Engineer: The target is a Bacillus protein containing an RNA polymerase sigma-70 region 2 domain, and the binder is a 93-residue minibinder.

The target sequence is: MKAIPDAFACMARYLMEDDEASAELWNKVLLAAKKNGLGNDEEAILPAAVESLRVLMRKMKSSQPAKSPAAYFYVVIDRKLKLLKVHF

The starting binder is: METPAERAARILRVVLAAAAALTEAAIENYGPKQVDFIFGLLDNIDNVILGRPPKNLTPEEEELLRKMLEEFLRLLREKGVSDEELKAFFRSQ

Co-folded model of the target and the binder:
């Protein structure tokens, strides 16, 4: 079992109010990182994950919250990680 | 030689790292119950960098934002991103 970074876990738990839902968001981060070829580049992945939580929080507090927070979060993190990958 | 895409990616990595460092420090200093407040302040950083007024802040919150902005810019300069590069980056996004 891969440990969830403390900063991410703290923020995700505040937002989701459920440990299992918070772990699902981290799983989305790992899936997006693998898809974008970043693997275990934690120095790039963690900051992008934190920013994606901020975007999710803003969406959930808006007039039209996401129906599926995890799905919305995946789209956000995937786009951010795509911008970070090195093109060859 | 750094292409425009490589430059944008480098600046984005530094911006994200600085934002994460500020968030972690704020959680350490104020506790996790303040996450919503911290994220609200971070939402205003791009506004201030681009010369826009911050939204919906009390005077006390504006002072905290100013301190956070100073630290954000310090972290970016430490990583080789100038204030002008940062402004150009935010304008292009």
């Amino acid at each position: 079992m891969k440990a969830i970074p403390d900063a991410f876990a703290c923020m995700a738990r505040y937002l989701m109010e459920d440990d299992e839902a918070s772990a699902e968001l981290w799983n989305k981060v790992l899936l997006a990182a693998k898809k974008n070829g970043l693997g275990n580049d934690e120095e790039a992945i963690l900051p992008a994950a934190v920013e994606s939580l901020r975007v999710l929080m803003r969406k959930m507090k808006s007039s039209q919250p996401a129906k599926s927070p995890a799905a919305y979060f995946y789209v956000v993190i995937d786009r951010k990680l795509k911008l970070l990958k090195v093109h060859f | 030689m750094e292409t425009p895409a490589e430059r944008a990616a480098r600046i984005l990595r530094v911006v994200l790292a600085a934002a994460a460092a500020l968030t972690e420090a704020a959680i350490e200093n104020y506790g996790p119950k303040q996450v919503d407040f911290i994220f609200g302040l971070l939402d205003n950083i791009d506004n201030v960098i681009l010369g826009r007024p911050p939204k919906n802040l009390t005077p006390e919150e504006e002072e905290l934002l100013r301190k956070m902005l100073e630290e954000f810019l310090r972290l970016l300069r430490e990583k080789g991103v100038s204030d002008e590069e940062l402004k150009a980056f935010f304008r292009s996004q």

Where do they meet?

Analyst: On a mostly helical surface of the target, where hydrophobic residues such as M11, P47 and L84 lie among charged ones such as E51, R54 and R58. The binder covers it with helices 1 and 2. All structures and binding effects here are computed estimates, which experiments would have to confirm.

Engineer: The starting design is our baseline. Binder A19, in helix 1, has no regular contact with the target. What consequence does A19H have for binding?

Analyst: Essentially none is predicted, so the baseline stays. H19 hydrogen-bonds to target E51 and R54, but the binder shifts and its R13 stops resting against target L84. The gain and loss may cancel.

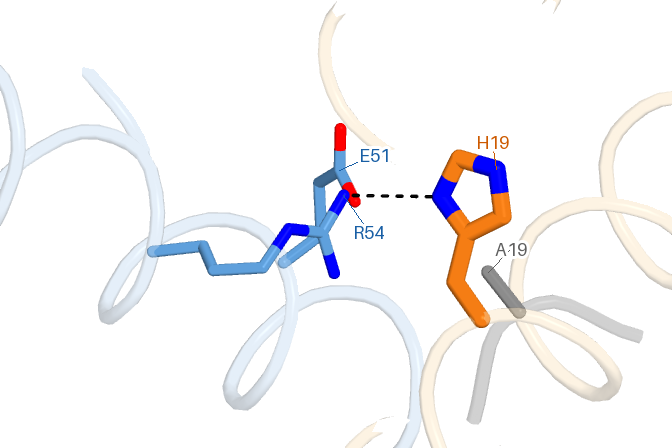
Binder replacement A19H beside target E51 and R54, with the old side chain gray, the new one orange and target residues blue. These views use one predicted model apiece and draw its polar contacts as dashes; the text counts only contacts that most of the models share.

Engineer: Binder R13, in helix 1, forms a salt bridge with target D41 and touches L84. In helix 2, D36 meets target Y14, and F39 meets M11 and M57. Would R13L, D36R and F39Y together be worth keeping?

Analyst: No, predicted binding declines sharply. The candidate has no reliable bound arrangement, so contacts cannot tell us why. Removing the salt bridge may contribute, but no replacement can be singled out.

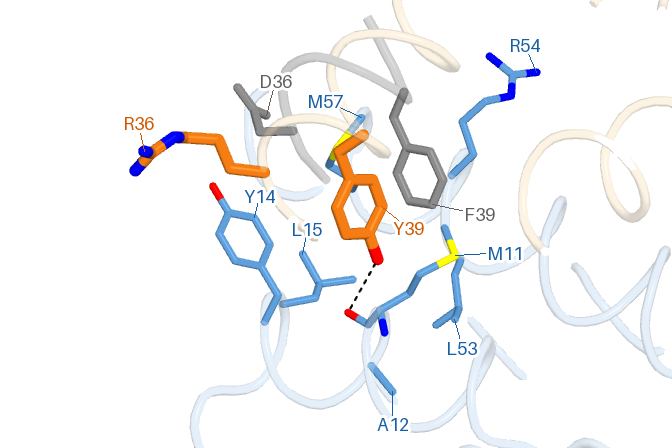
Binder F39Y and D36R, with target residues including M11, Y14 and M57.

Engineer: Another candidate combines E6A and L12K in helix 1 with K87E in helix 4. Of the original residues, only L12 consistently touches the target, at L83 and L84. Is this a poorer binder than the baseline?

Analyst: Yes, it is predicted to be far poorer, and its placement is uncertain. Putting a charge against those leucines is a plausible cause, though the other replacements could matter too.

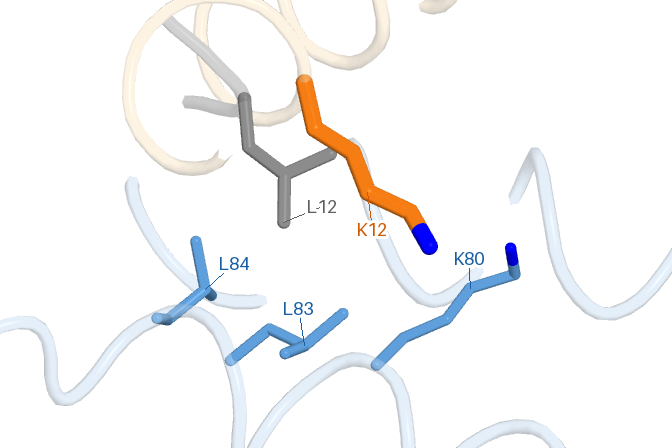
Binder L12K, with target K80, L83 and L84.

Engineer: Binder L16, in helix 1, lies against target P47, A48, E51 and L84. Loop residue K33 has no lasting contact, and D43 in helix 2 pairs with target R58. Should I expect L16V, K33F and D43K to leave binding intact, or change it?

Analyst: Expect a large change for the worse. No convincing complex emerges. Valine may underfill the leucine's space, and lysine may repel target R58, but these effects cannot be separated.

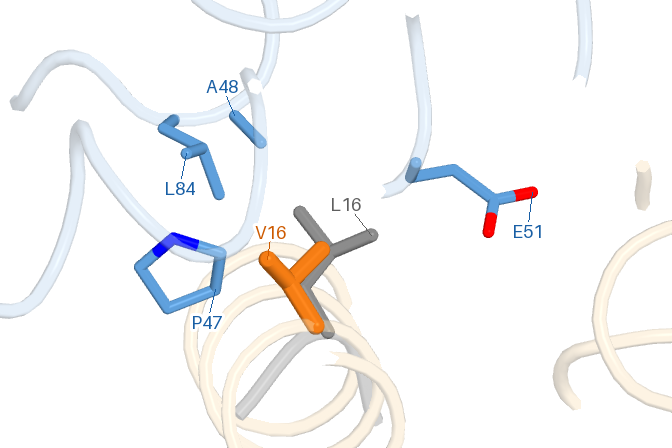
Binder L16V, laid onto the earlier design's pose, with target P47, A48, E51 and L84.

Engineer: Binder A17, in helix 1, just grazes target P47. What does A17E do to binding?

Analyst: Predicted binding becomes weaker. Without a dependable structure, I can only infer that a longer, charged side chain suits this spot less well than alanine.

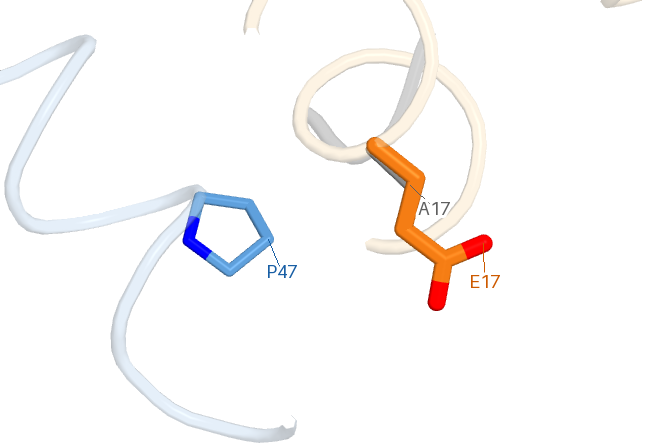
Binder A17E, with target P47.

Engineer: Binder I27, in helix 1, contacts target C10 and M11. In helix 2, D36 contacts target Y14 and L42 contacts R54. Would I27L, D36W and L42E be worth adopting as a set?

Analyst: No, modelled binding declines, so the starting design remains the baseline. How this candidate sits is unclear, leaving both the cause and the responsible replacement unresolved.

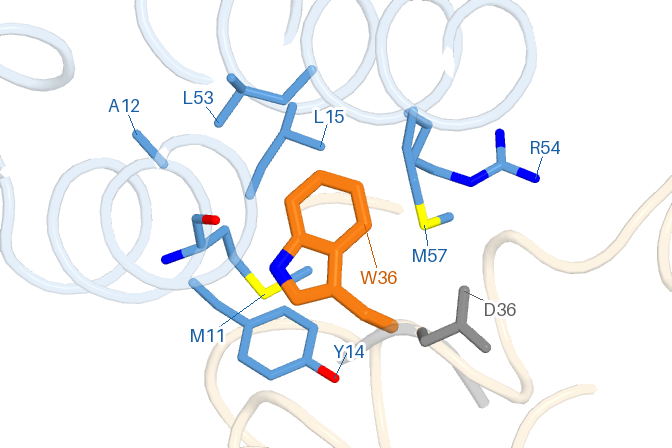
Binder D36W, with target residues including Y14, R54 and M57.

Engineer: Consider L16F, A19H and D36P together. Binder L16 sits among target P47, A48, E51 and L84, A19 has no regular partner, and D36 touches target Y14. Does this candidate bind more poorly than the baseline?

Analyst: No, it is predicted to bind far better, and it becomes the baseline. F16 keeps the leucine's partners and also reaches target K80. H19 hydrogen-bonds to target E51 and R54, and P36 rests on target M57. Elsewhere, binder A9 meets target L84 and K33 takes over from V35 against target Y14, while binder T23 loses target V50.

The aromatic ring may fill its space more fully, and proline often suits the beginning of a helix. No replacement earns the credit individually, and A19H alone makes little difference on the starting design.

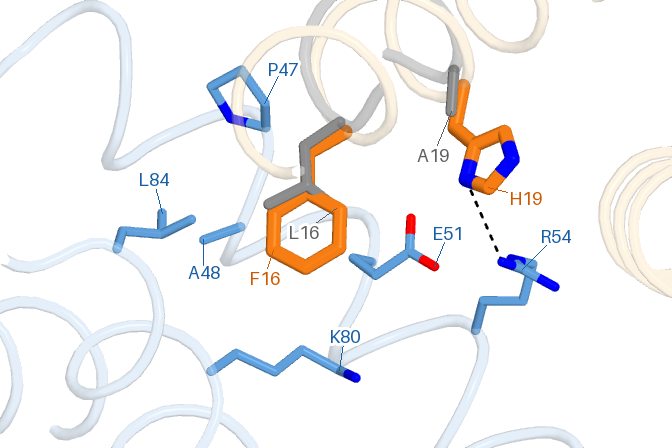
Binder L16F and A19H, with target P47, A48, E51, R54, K80 and L84.

Engineer: On this baseline, binder A17 still only brushes target P47. Should I expect A17E to preserve binding or alter it?

Analyst: Alter it, for the worse, according to the prediction, so alanine stays. E17 presses against target P47 and binder E6 reaches target F88, but binder A9, E24 and P36 lose target L84, A7 and M57, respectively. Accommodating glutamate seems to disturb the wider fit.

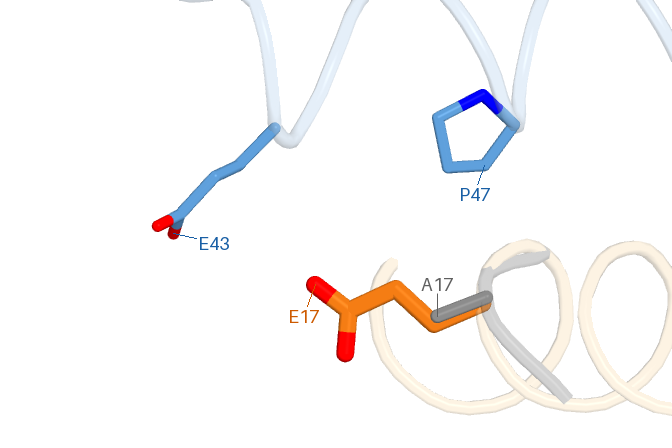
Binder A17E, with target E43 and P47.

Engineer: Binder F16 contacts target P47, A48, E51, K80 and L84. Further along helix 1, E24 touches target A7, while binder D43 now forms salt bridges with target R54 and R58. What is the consequence of combining F16R, E24W and D43Q?

Analyst: Computed binding becomes much weaker, with no trustworthy placement of the binder. The candidate gives up both the phenyl ring and the charge facing the arginines while adding bulk at position 24. Any of these could be responsible.

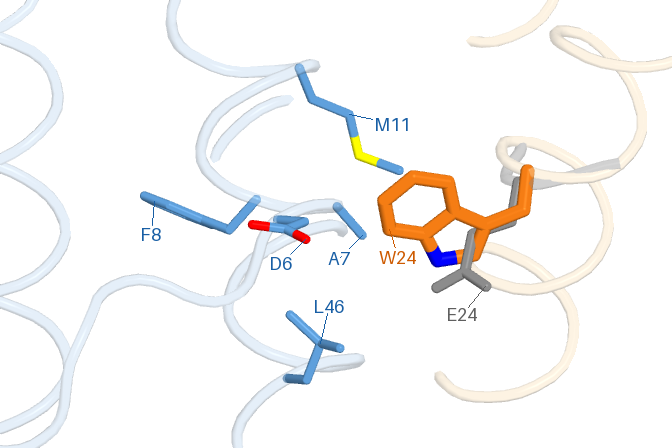
Binder E24W, laid onto the earlier design's pose, with target residues including A7, F8 and M11.

Engineer: Binder I27 currently touches target M11. If I27L were adopted by itself, would it be worth keeping?

Analyst: Yes, predicted binding improves, and this becomes the baseline. L27 contacts both C10 and M11 on the target, while binder T23 regains target V50 and F39 regains M11. Leucine has the same size as isoleucine but branches further from the backbone, which may let the surfaces settle together. Its earlier pairing with D36W and L42E shows how a useful replacement can go unnoticed in a group, although the baseline differs too.

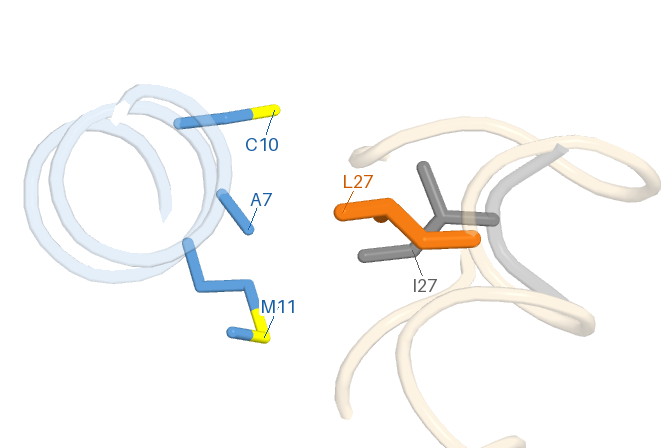
Binder I27L, with target A7, C10 and M11.

Engineer: Binder K33, in the loop, leans on target Y14 and makes a backbone hydrogen bond to it. Is the K33E candidate a poorer binder than the baseline?

Analyst: No, it is predicted to be about equivalent, and K33 stays. Glutamate loses the packing but keeps the hydrogen bond. A backbone interaction needs no particular side chain, which may explain why reversing the charge is tolerated.

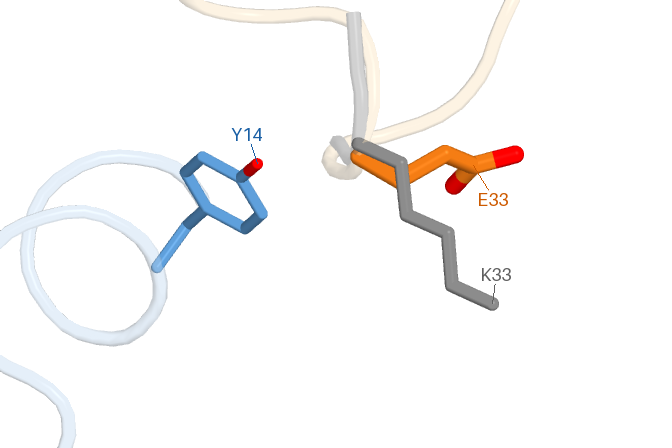
Binder K33E, with target Y14.

Engineer: With L27 in place, binder A17 still makes only glancing contact with target P47. Would A17E leave binding intact here, or change it?

Analyst: The predicted change is for the worse, so it is dropped. E17 lies against target P47 and close to the negative charge of target E43. Repulsion, perhaps along with crowding, would fit the setback on every baseline where this replacement appears.

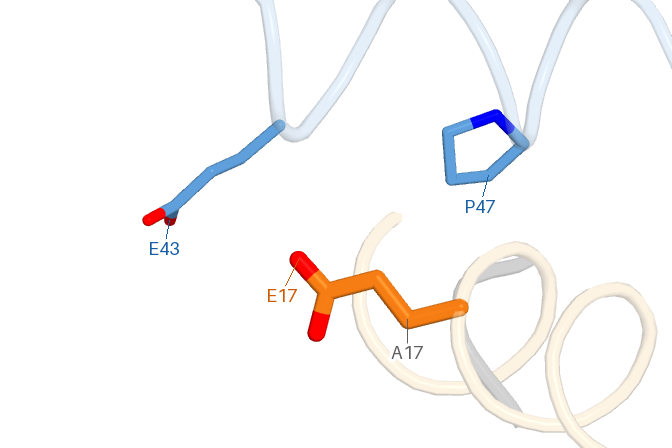
Binder A17E, alongside target E43 and P47.

Engineer: Binder K79, in helix 3, makes no sustained contact with the target. What effect does K79A have on binding?

Analyst: Practically none in the prediction, and the baseline is retained. Alanine does not engage the target either, so the position probably lies too far from the interface to matter.

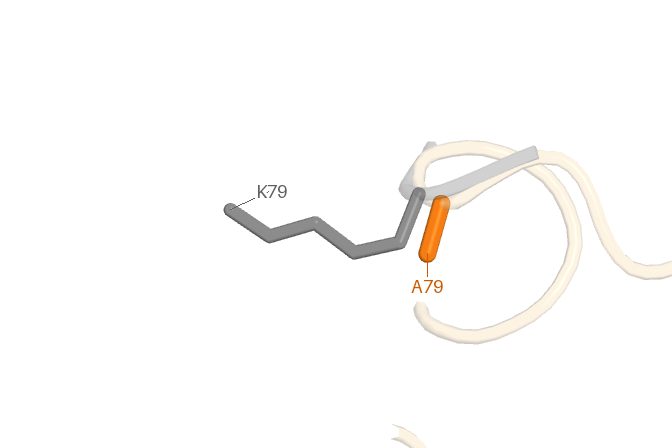
Binder K79A, with no target residue near enough to be drawn.

Engineer: Binder L12 nestles against target L83 and L84. Would L12E be worth keeping for binding purposes?

Analyst: No, predicted binding falls steeply. E12 still touches both leucines, but binder F16 loses target L84, E24 loses A7, and E6 moves from target V86 to H87. Contact alone is evidently not enough: a carboxylate against hydrophobic side chains probably sheds water without gaining a polar partner. That also fits the candidate containing L12K.

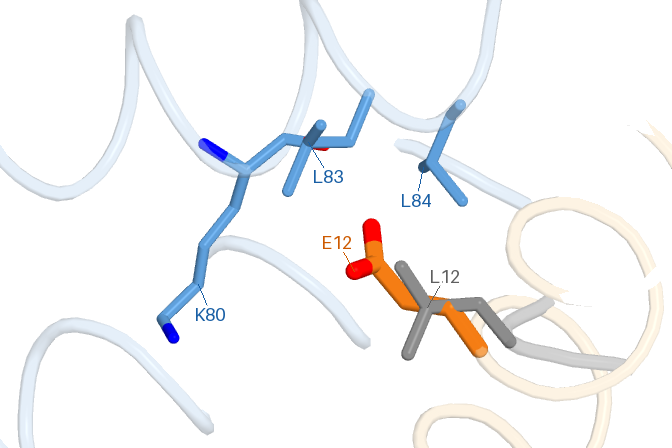
Binder L12E, with target K80, L83 and L84.

Engineer: Binder T23, in helix 1, sits against target M11 and V50. Does T23S make a poorer binder than the baseline?

Analyst: No, modelled binding is comparable, and threonine stays. Serine lacks the methyl group and only skims those residues, suggesting that this packing contributes little.

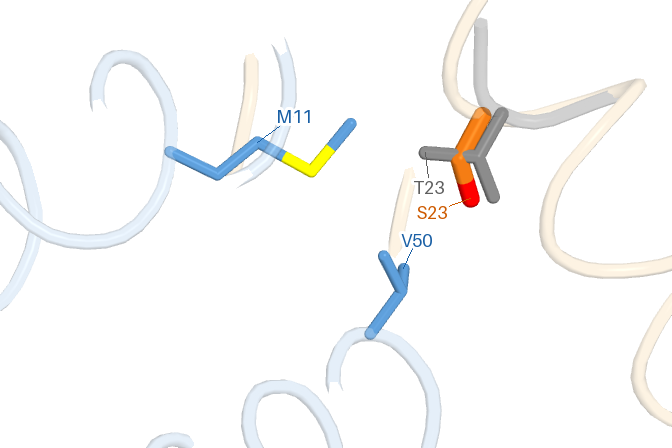
Binder T23S, with target M11 and V50.

Engineer: Binder H19 rests on target E51 and hydrogen-bonds to both E51 and R54. Should I expect H19R to leave binding as it is, or change it?

Analyst: Expect a change for the worse, so histidine stays. R19 forms a salt bridge with target E51 but brings positive charge near target R54. Binder A20 gains target V50 and T23 hydrogen-bonds to R54, while binder A9, P32 and V35 lose target L84, C10 and M11, respectively. Neutral histidine can both donate and accept hydrogen bonds, which probably suits a position between opposite charges better.

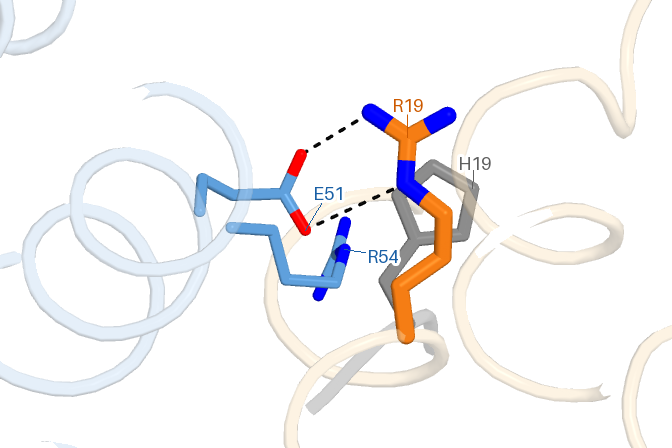
Binder H19R, with target E51 and R54.

Engineer: Which design comes out best overall?

Analyst: The one carrying L16F, A19H, I27L and D36P. It is predicted to bind far better than the start, with a confidently modelled interface.

Its sequence is: METPAERAARILRVVFAAHAALTEAALENYGPKQVPFIFGLLDNIDNVILGRPPKNLTPEEEELLRKMLEEFLRLLREKGVSDEELKAFFRSQ

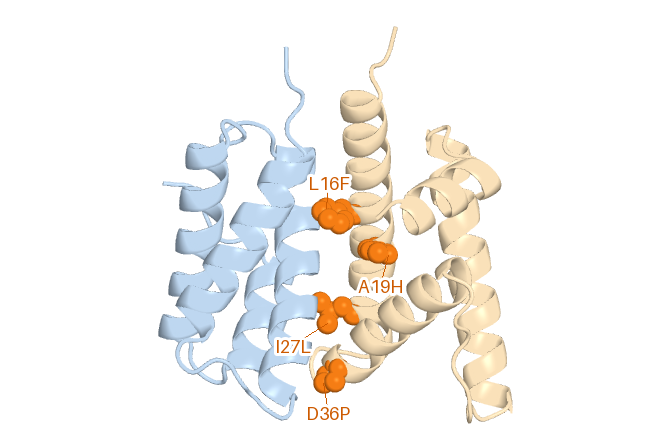
The whole final complex, with the target pale blue, the binder pale orange and side chains that differ from the start as orange spheres.

Engineer: What does this target want from a binder?

Analyst: The predictions favor a hydrophobic face on helix 1, with leucine at 12 against target L83 and L84, and leucine at 27 against target C10 and M11. They also favor histidine over arginine at 19, between target E51 and R54. Single replacements support each of these. Phenylalanine at 16, among target P47, K80 and L84, and proline at 36, against target Y14, M57 and K61, are supported only jointly with H19.

In the final model, binder F39 adds packing around target M11 and M57, R13 pairs with target D41, and the binder's acidic D43 and D46 meet target R54, with D43 also reaching R58. These look worth preserving, though their individual contributions are unresolved. Binder positions 23, 33 and 79 tolerate the replacements tried. The predictions argue against charge at binder position 12, glutamate in place of the small alanine at 17, and arginine at 19 beside the target's own R54.